# Reading a minibinder's interface with 8-oxo-dGTP diphosphatase

The target is a bacterial 8-oxo-dGTP diphosphatase, an enzyme that breaks down an oxidized nucleotide before it can enter DNA. The site combines strands, neighbouring loops and a short acidic stretch of helix. The binder is a helical miniprotein of 81 residues.

Target sequence: MKCRAEKALLPYNESETNLNKKTIRVVAAVIWDCSGGEKRIFATARGYGDYKGMWEFPGGKIEAGETPQEALVREIKEELTATIAVGELIKTIEYDYPEFHLSMDCFLAEVESGQLVLKEAEAARWLTKDELDEVNWLPADRELIEEIKNRIV

Starting binder: SIEEKAERLRRLVEEYIRRAKERGQPLVLMPNPDPELRELYEEIRRARRELIAALKALGSPEEAERFVDELEVRAMREARQ

The two are predicted to dock like this:
């Protein structure tokens, strides 16, 4: 059966009418520490682009052939020079941006070796529980904050 | 007065990073175990709150917080260089 070019505006029935946005699959590390006597969460901020000055948890896209945990270890090593131990999955954030859908696996993590040194991020902070509401988070990352406050810090 | 508050925040962040460099401490804003860096950190928190409050009195709360975050990020970047 051939599709007719003109009247193919039937979003229904015999064909799937799904309008699928591209899904971008990412991982993020909620890196925590308590060596200063108080639990703290590591965050980085962008210095350019549409989200300049907003805060996020470090991470990046999952590449072909990687598990989420492998991707996260790789991303943290590349961007922050440290090796992390990846802990439990805290939550997967599903967020609809106008142009794409974000699926972000958020893992608890600790620095296993090395130091967190900024390679590309413009700024970084260690944030206590009280400070989590004091910074301007990227939209998807903001959805994780209550979980962190309730379970981690 | 907004300009004065913004300049104070910028200078405090700059001073924090400078001292962190001198002492081999992480170049990130945090409640640092070093007493002098901890004191500067607390001054930065106060300066931040004061600037946000002053900006909120003039306009949108969301824009105030973003402005302050952008100021801090820029100050940290410049001080690290």
């Amino acid at each position: 059966m051939k599709c007719r070019a003109e009247k193919a505006l039937l979003p229904y029935n015999e064909s799937e009418t799904n309008l699928n946005k591209k899904t971008i699959r990412v991982v993020a590390a909620v890196i925590w520490d308590c060596s200063g006597g108080e639990k703290r969460i590591f965050a980085t901020a962008r210095g350019y682009g549409d989200y300049k000055g907003m805060w996020e948890f470090p991470g990046g896209k999952i590449e072909a052939g990687e598990t989420p945990q492998e991707a996260l270890v790789r991303e943290i090593k590349e961007e922050l020079t440290a090796t992390i131990a990846v802990g439990e999955l805290i939550k997967t954030i599903e967020y609809d941006y106008p142009e794409f859908h974000l699926s972000m696996d958020c893992f608890l993590a600790e620095v296993e070796s090395g130091q967190l040194v900024l390679k590309e991020a413009e700024a970084a902070r260690w944030l206590t529980k009280d400070e989590l509401d004091e910074v301007n988070w990227l939209p998807a990352d903001r959805e994780l904050i209550e979980e962190i406050k309730n379970r981690i810090v | 007065s907004i300009e004065e508050k913004a300049e104070r925040l910028r200078r405090l962040v700059e001073e924090y990073i400078r001292r962190a460099k001198e002492r081999g401490q992480p170049l990130v804003l945090m409640p640092n175990p070093d007493p002098e860096l901890r004191e500067l950190y607390e001054e930065i928190r106060r300066a931040r709150r004061e600037l946000i409050a002053a900006l909120k009195a003039l306009g949108s709360p969301e824009e105030a917080e973003r402005f302050v975050d952008e100021l801090e990020v820029r100050a940290m970047r410049e001080a690290r260089q």

All structures and outcomes here come from computation, not from measurement. Each mutant is compared with the reference, the best design so far, and a swap is carried forward only if it ranks higher. Swapped positions always belong to the binder.

## Helix contacts with the target's glutamates

The first mutant carries R77->T in helix 3, where the arginine lies against target E122 and forms a salt bridge with it. The ranking is essentially unchanged, and the starting design remains the reference. T77 has no lasting contact, and the binder sits differently. The bridge may be dispensable, though the altered pose clouds that inference.

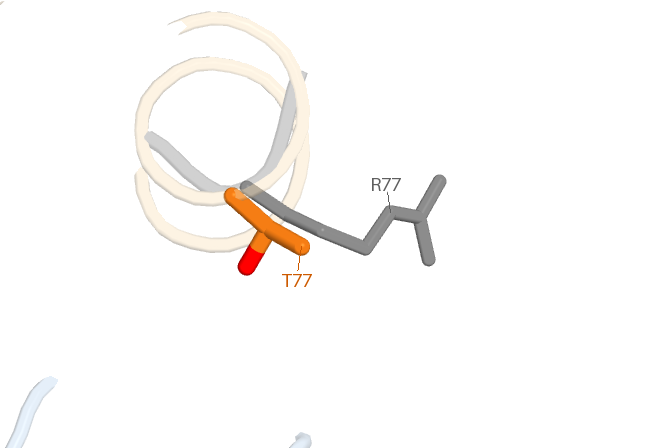
R77->T with the old binder overlaid on the new pose, the old side chain gray and the new one orange; target residues, blue in close-ups, are too distant to appear. Each close-up shows one of several predicted models, with close polar atoms joined by dashes; the description keeps to bonds found in a majority of the models.

In helix 2, R45->K exchanges one positive residue for another. The arginine rests on target E131 and pairs with the charges of E131 and E134. This mutant ranks lower and cannot be placed reliably on the target. Lysine may be less able than arginine's broad guanidinium group to span neighbouring carboxylates.

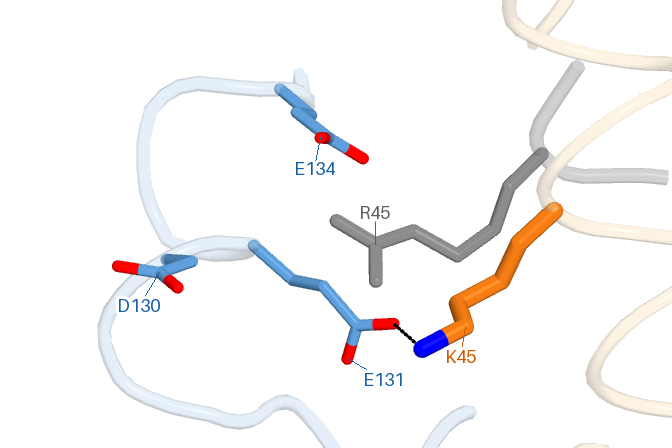
R45->K beside target D130, E131 and E134.

One turn away, Y41->M replaces a tyrosine that hydrogen-bonds to target R125 and E131 and leans on the latter. The swap is predicted to diminish binding. No dependable pose emerges, but methionine lacks both the ring and the hydroxyl, either of which could matter.

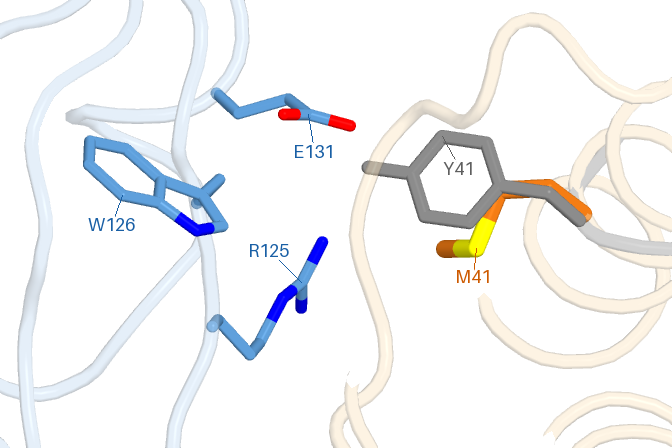
Y41->M overlaid on the reference pose, with target R125, W126 and E131.

## The binder loop along the target's strands

M30->V shortens a loop side chain that lies against target W126. The modelled interaction gets weaker, and the binder's placement becomes uncertain. A flexible methionine can drape over an indole ring, which short, branched valine may fail to reach.

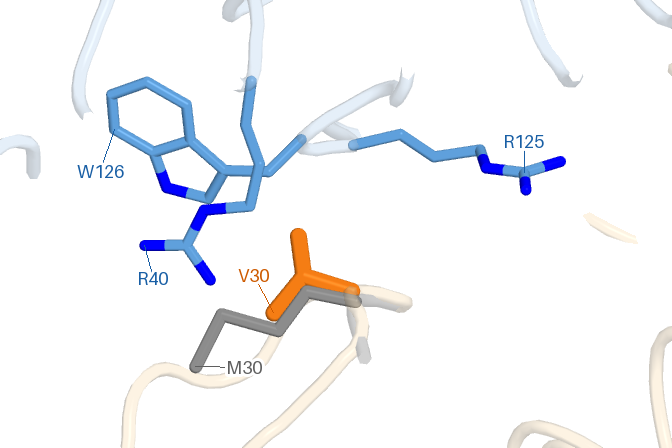
M30->V superimposed on the reference pose, near target R40, R125 and W126.

Next door, P31->D puts an acid where proline touches target R40. The mutant ranks lower, with no well-defined pose. Although aspartate could in principle pair with that arginine, proline's restraint on the loop backbone may be worth more.

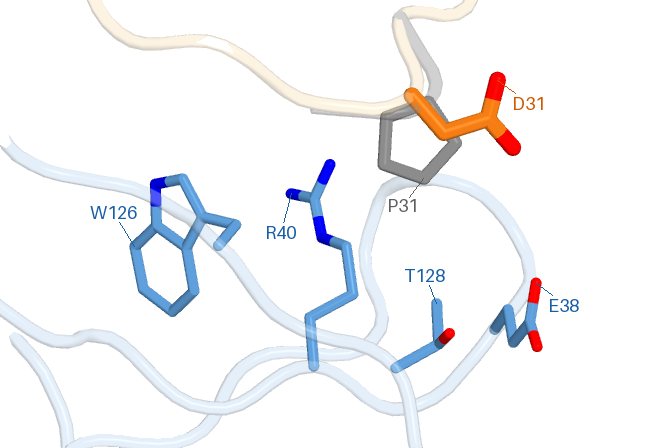
P31->D placed on the reference pose, with target E38, R40, W126 and T128.

## Helix 3 and the surface it faces

Binder R66 hydrogen-bonds to the backbone of target D50 and K52 and lies against M54. The swap R66->K, which keeps the charge, is expected to reduce affinity. Its pose is unresolved, but charge alone seems insufficient: arginine can offer hydrogen bonds over a wider span.

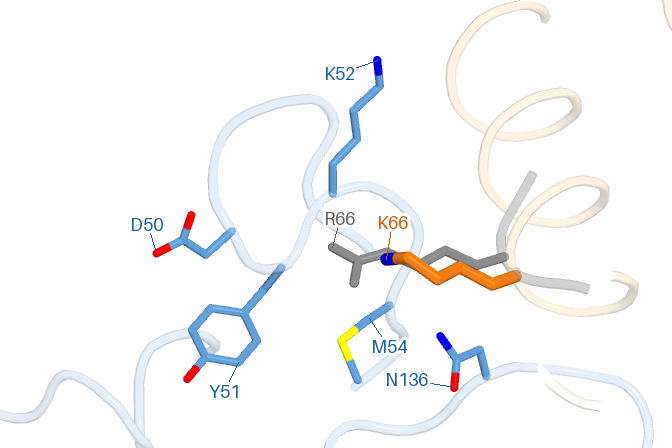
R66->K near target D50, K52 and M54.

R66->F offers the same target loop an aromatic ring. This mutant also ranks lower and finds no reliable placement. Phenylalanine might suit target M54, but its side chain cannot bond to the backbone. Both results suggest that arginine's polar geometry matters in the starting design.

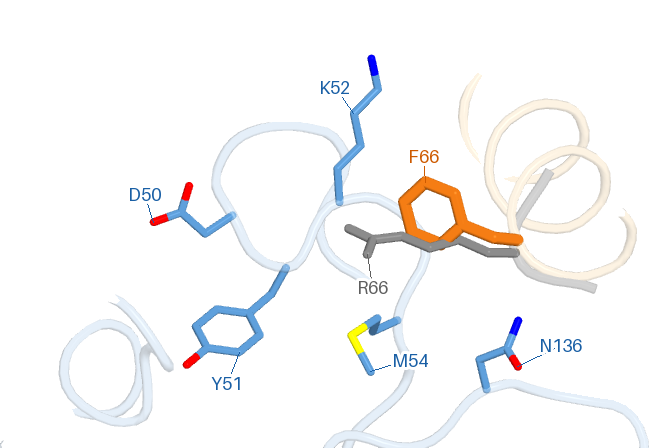
R66->F with target D50, Y51, K52 and M54.

V73->W greatly enlarges a side chain that touches target A123. The modelled interaction gets weaker. There is no trustworthy pose to inspect, though an indole may simply be too large to fit between the helix and the target.

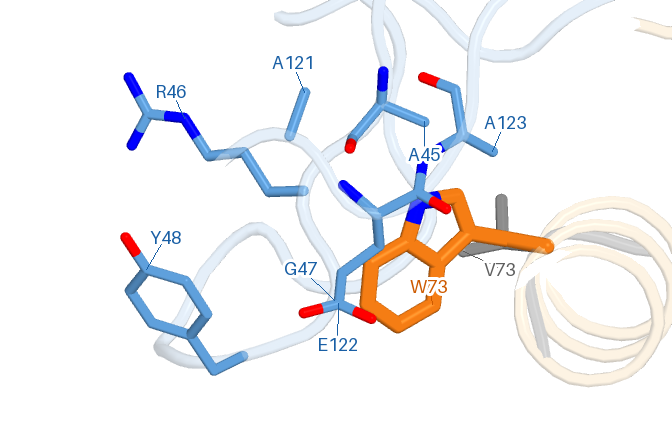
V73->W overlaid on the reference pose, near target A45, E122 and A123.

D69->S replaces an aspartate that hydrogen-bonds to the backbone of target N136. The swap is predicted to boost binding greatly, and this mutant becomes the reference. S69 bonds to target W55 and the backbone of G53. Binder V73 now reaches target G53, binder M76 meets W55, and binder R49 forms a salt bridge with E134. In exchange, binder R48 loses its bond to the target's E134 backbone, and binder E72 its bridge to R125.

A plausible reading is that a smaller, neutral residue lets helix 3 settle against the surface around target W55 without the cost of burying a charge. The mutants that follow all start from a design containing S69.

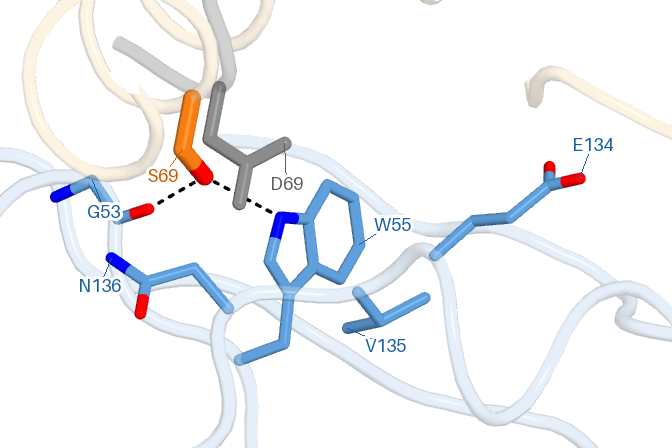
D69->S among target G53, W55 and N136.

Binder V73 now nestles among target A45, G53, W55 and A123. V73->T keeps its shape but turns a methyl into a hydroxyl. The mutant ranks far lower. T73 touches target W55, E122 and A123, losing A45 and G53, which suggests that this largely nonpolar hollow accommodates a polar group poorly.

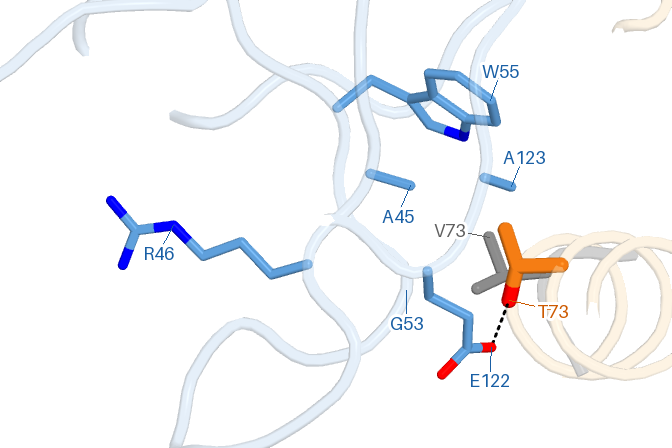
V73->T with target A45, G53, W55, E122 and A123.

S69->Y keeps a hydroxyl but mounts it on a large ring, where serine bonds to target G53 and W55. The swap is expected to reduce affinity sharply. Y69 presses against target A45, G53 and W55 and hydrogen-bonds to E122, but the binder shifts. Despite some added packing elsewhere, binder L29 loses its backbone bonds to target A124 and W126 and its contact with R125. The ring probably gains its local contacts by prying the loop off the strand.

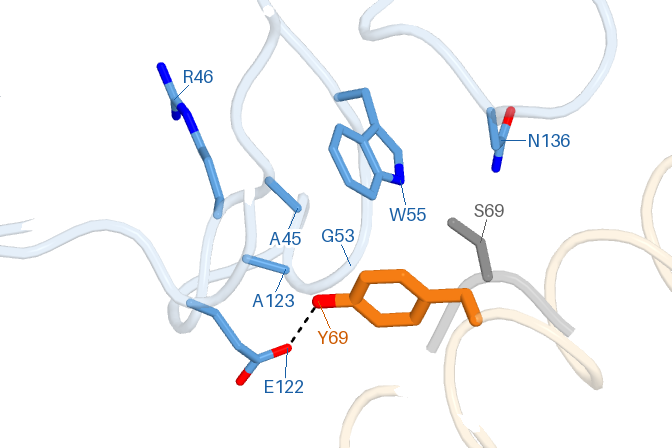
S69->Y beside target A45, G53, W55 and E122.

## Helix 2 and the acidic patch

Binder R48 sits close to another positive residue, target R125, and R48->E reverses its charge. The modelled interaction gets much weaker. Both E48 and binder E72 form salt bridges with target R125, while binder R45 moves near that arginine and binder R38 loses its bridge to target E38. These contacts do not readily explain so large a drop. Perhaps an extra acid is unwelcome beside the target's acidic patch, which includes D130, E131 and E134.

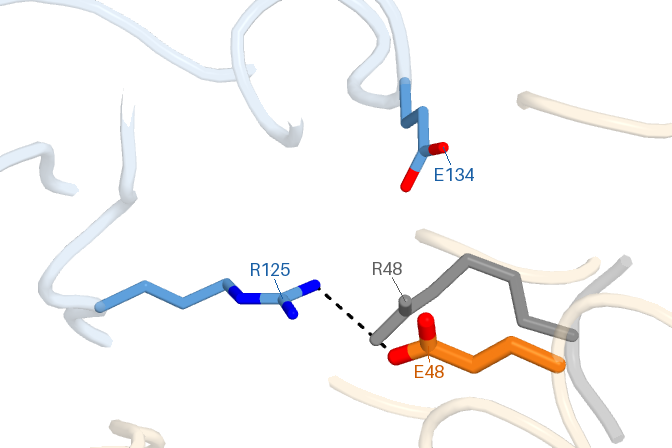
R48->E with target R125 and E134.

R45->Y removes an arginine that, in this reference, forms salt bridges with target D130, E131 and E134 and rests on E131. The mutant ranks far lower. Y45 keeps only the packing against E131. New links elsewhere, including one from binder R48 to target E131, apparently cannot replace a positive charge facing the patch from this position.

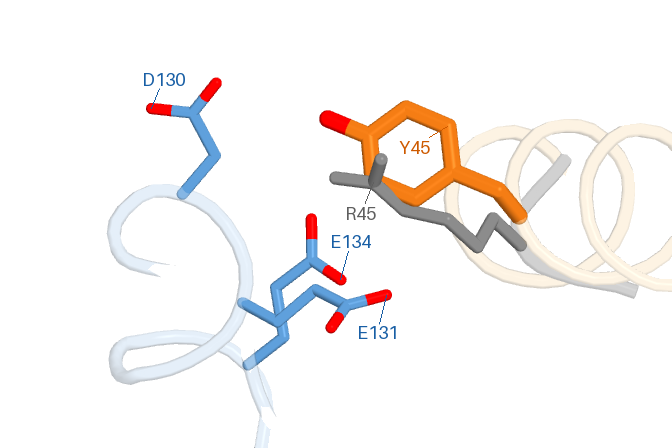
R45->Y facing target D130, E131 and E134.

Y41->G strips away a side chain that both lies against target E131 and hydrogen-bonds to it. This is predicted to diminish binding substantially. G41 makes no persistent contact, and the losses spread, including the bridges from binder R38 to target E38 and from binder R45 to target E134. The missing tyrosine is a likely cause, and glycine may also loosen the helix.

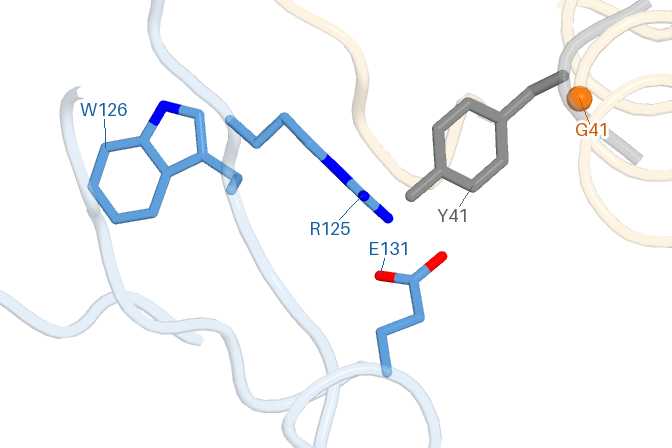
Y41->G near target R125, W126 and E131.

## The strand pairing and its neighbours

L29->M alters a loop residue whose backbone pairs with target A124 and W126 and which also lies against R125. Predicted binding stays about level, so the reference keeps leucine. M29 preserves all these contacts, as is reasonable where much of the interaction runs through the main chain.

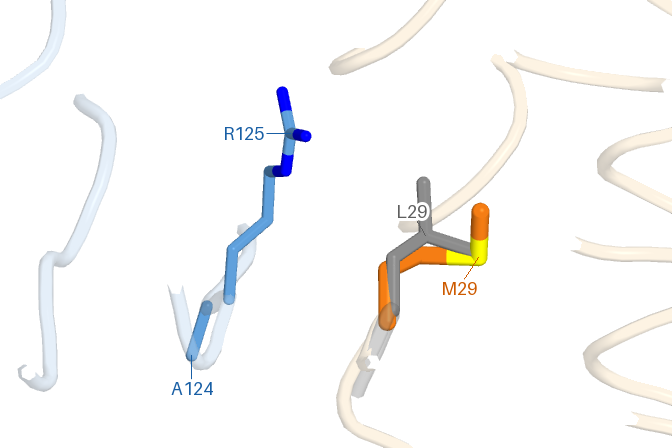
L29->M alongside target A124 and R125.

R45->K returns, now alongside S69, replacing the arginine that bridges target D130, E131 and E134. This time the ranking hardly moves, and the swap is not kept. K45 bridges only to E131, and binder R66 loses its bond to the target's D50 backbone. The same swap ranks lower in the starting design, so a better-seated helix 3 may make a simple positive charge sufficient here.

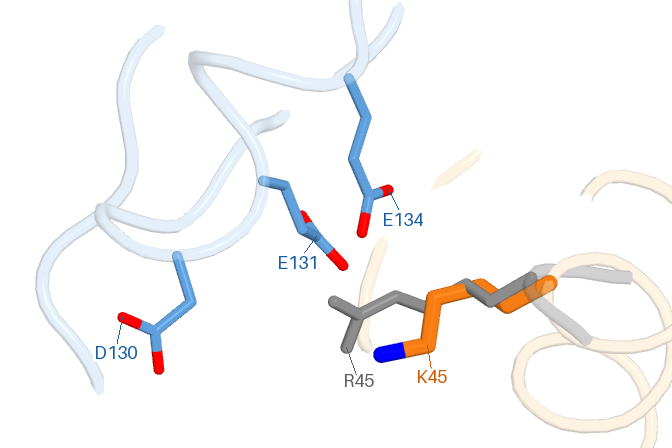
R45->K in the S69 design, with target D130, E131 and E134.

L29->I moves the side chain's branch next to the backbone, at the residue that pairs with target A124 and W126 and touches R125. The modelled interaction gets weaker. I29 retains the backbone bonds but no longer lies against R125. Binder Y41 and R45 also lose their packing on target E131, and R45 its bridge to E134. Since methionine is tolerated, early branching may be what fits poorly.

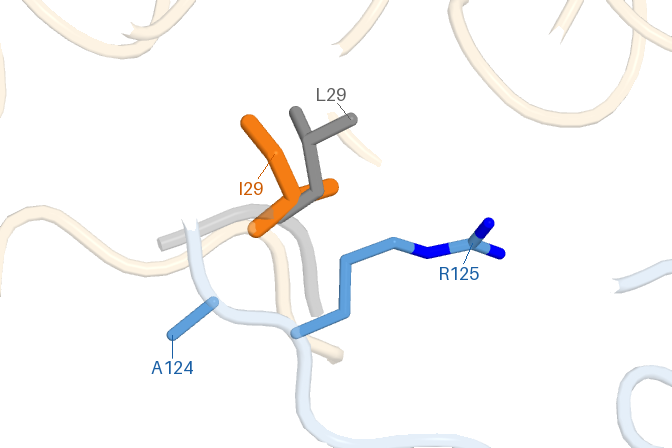
L29->I next to target A124 and R125.

## Along the face of helix 3

V73->W is now made in the S69 design, where valine contacts target A45, G53, W55 and A123. The mutant ranks far lower and has no credible pose. Together with the threonine result, this suggests that the hollow selects for both small size and nonpolar character.

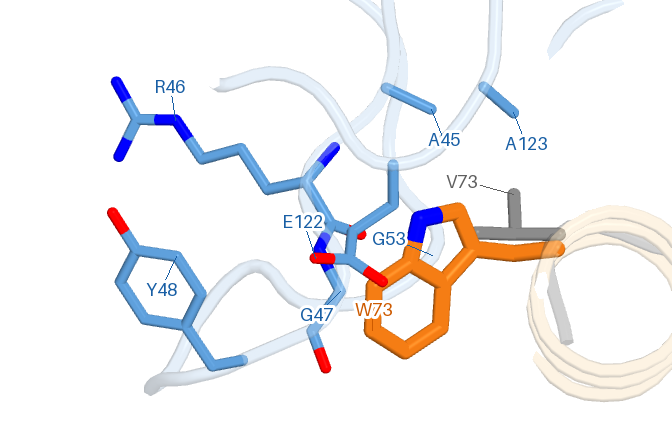
V73->W superimposed on the S69 design's pose, with target A45, G53, E122 and A123.

E65->I puts a hydrophobic side chain in place of a glutamate that only grazes target N136. The swap is expected to enhance affinity, and the mutant becomes the reference. I65 lies against target E134, V135 and N136. Binder V28 gains contact with target F42, binder R48 with E134, and binder R49 forms a bridge to D130. Isoleucine probably helps by covering this loop while removing a negative charge near the acidic patch.

Binder Y41 and R45 lose their packing on target E131, and R45 its bridge to E134. The same losses accompany L29->I, so they do not by themselves determine a ranking.

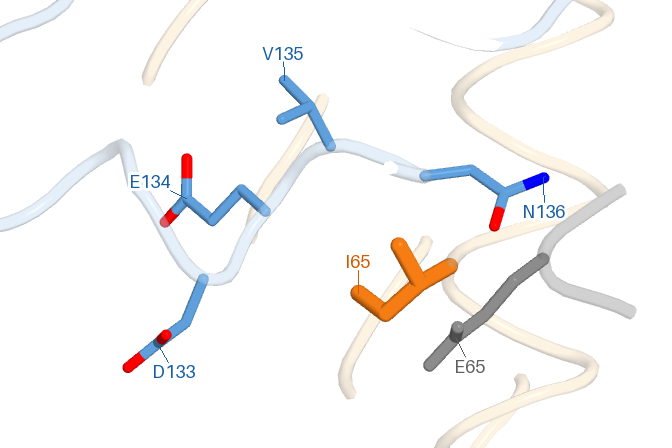
E65->I against target D133, E134, V135 and N136.

## The interface as a whole

The best design carries D69->S and E65->I. It ranks far higher than the start, and its interface is predicted with confidence.

Final binder: SIEEKAERLRRLVEEYIRRAKERGQPLVLMPNPDPELRELYEEIRRARRELIAALKALGSPEEAIRFVSELEVRAMREARQ

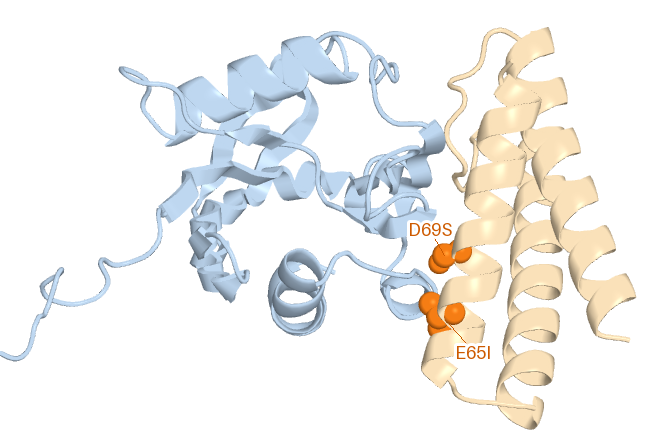
The final complex, with the target pale blue, the binder pale orange and the side chains changed by D69->S and E65->I shown as orange spheres.

Along the target's strand, the predictions favor a binder loop that pairs its backbone with A124 and W126. Leucine or methionine suits binder position 29 better than isoleucine. Binder M30, against target W126, and P31, beside target R40, are each preferred to the replacement tried.

At the acidic patch, they favor a positive face on helix 2. Binder R45, R48 and R49 engage target D130, E131 and E134 between them, and binder Y41 hydrogen-bonds to E131. Lysine passes at position 45 only in the S69 design. Tyrosine at 45, glutamate at 48, and methionine or glycine at 41 are all disfavored.

On helix 3, they favor isoleucine over glutamate at 65, a small neutral residue at 69 and a compact nonpolar one at 73. In the final model, binder S69 bonds to the backbone of target N136 instead of G53 and W55, so its size and neutrality may matter more than its partner. Arginine is preferred at 66 in the starting design, though it is not among the final contacts, while position 77 tolerates threonine there. On this helix, the predictions argue most strongly against bulky rings at 69 or 73 and a hydroxyl at 73.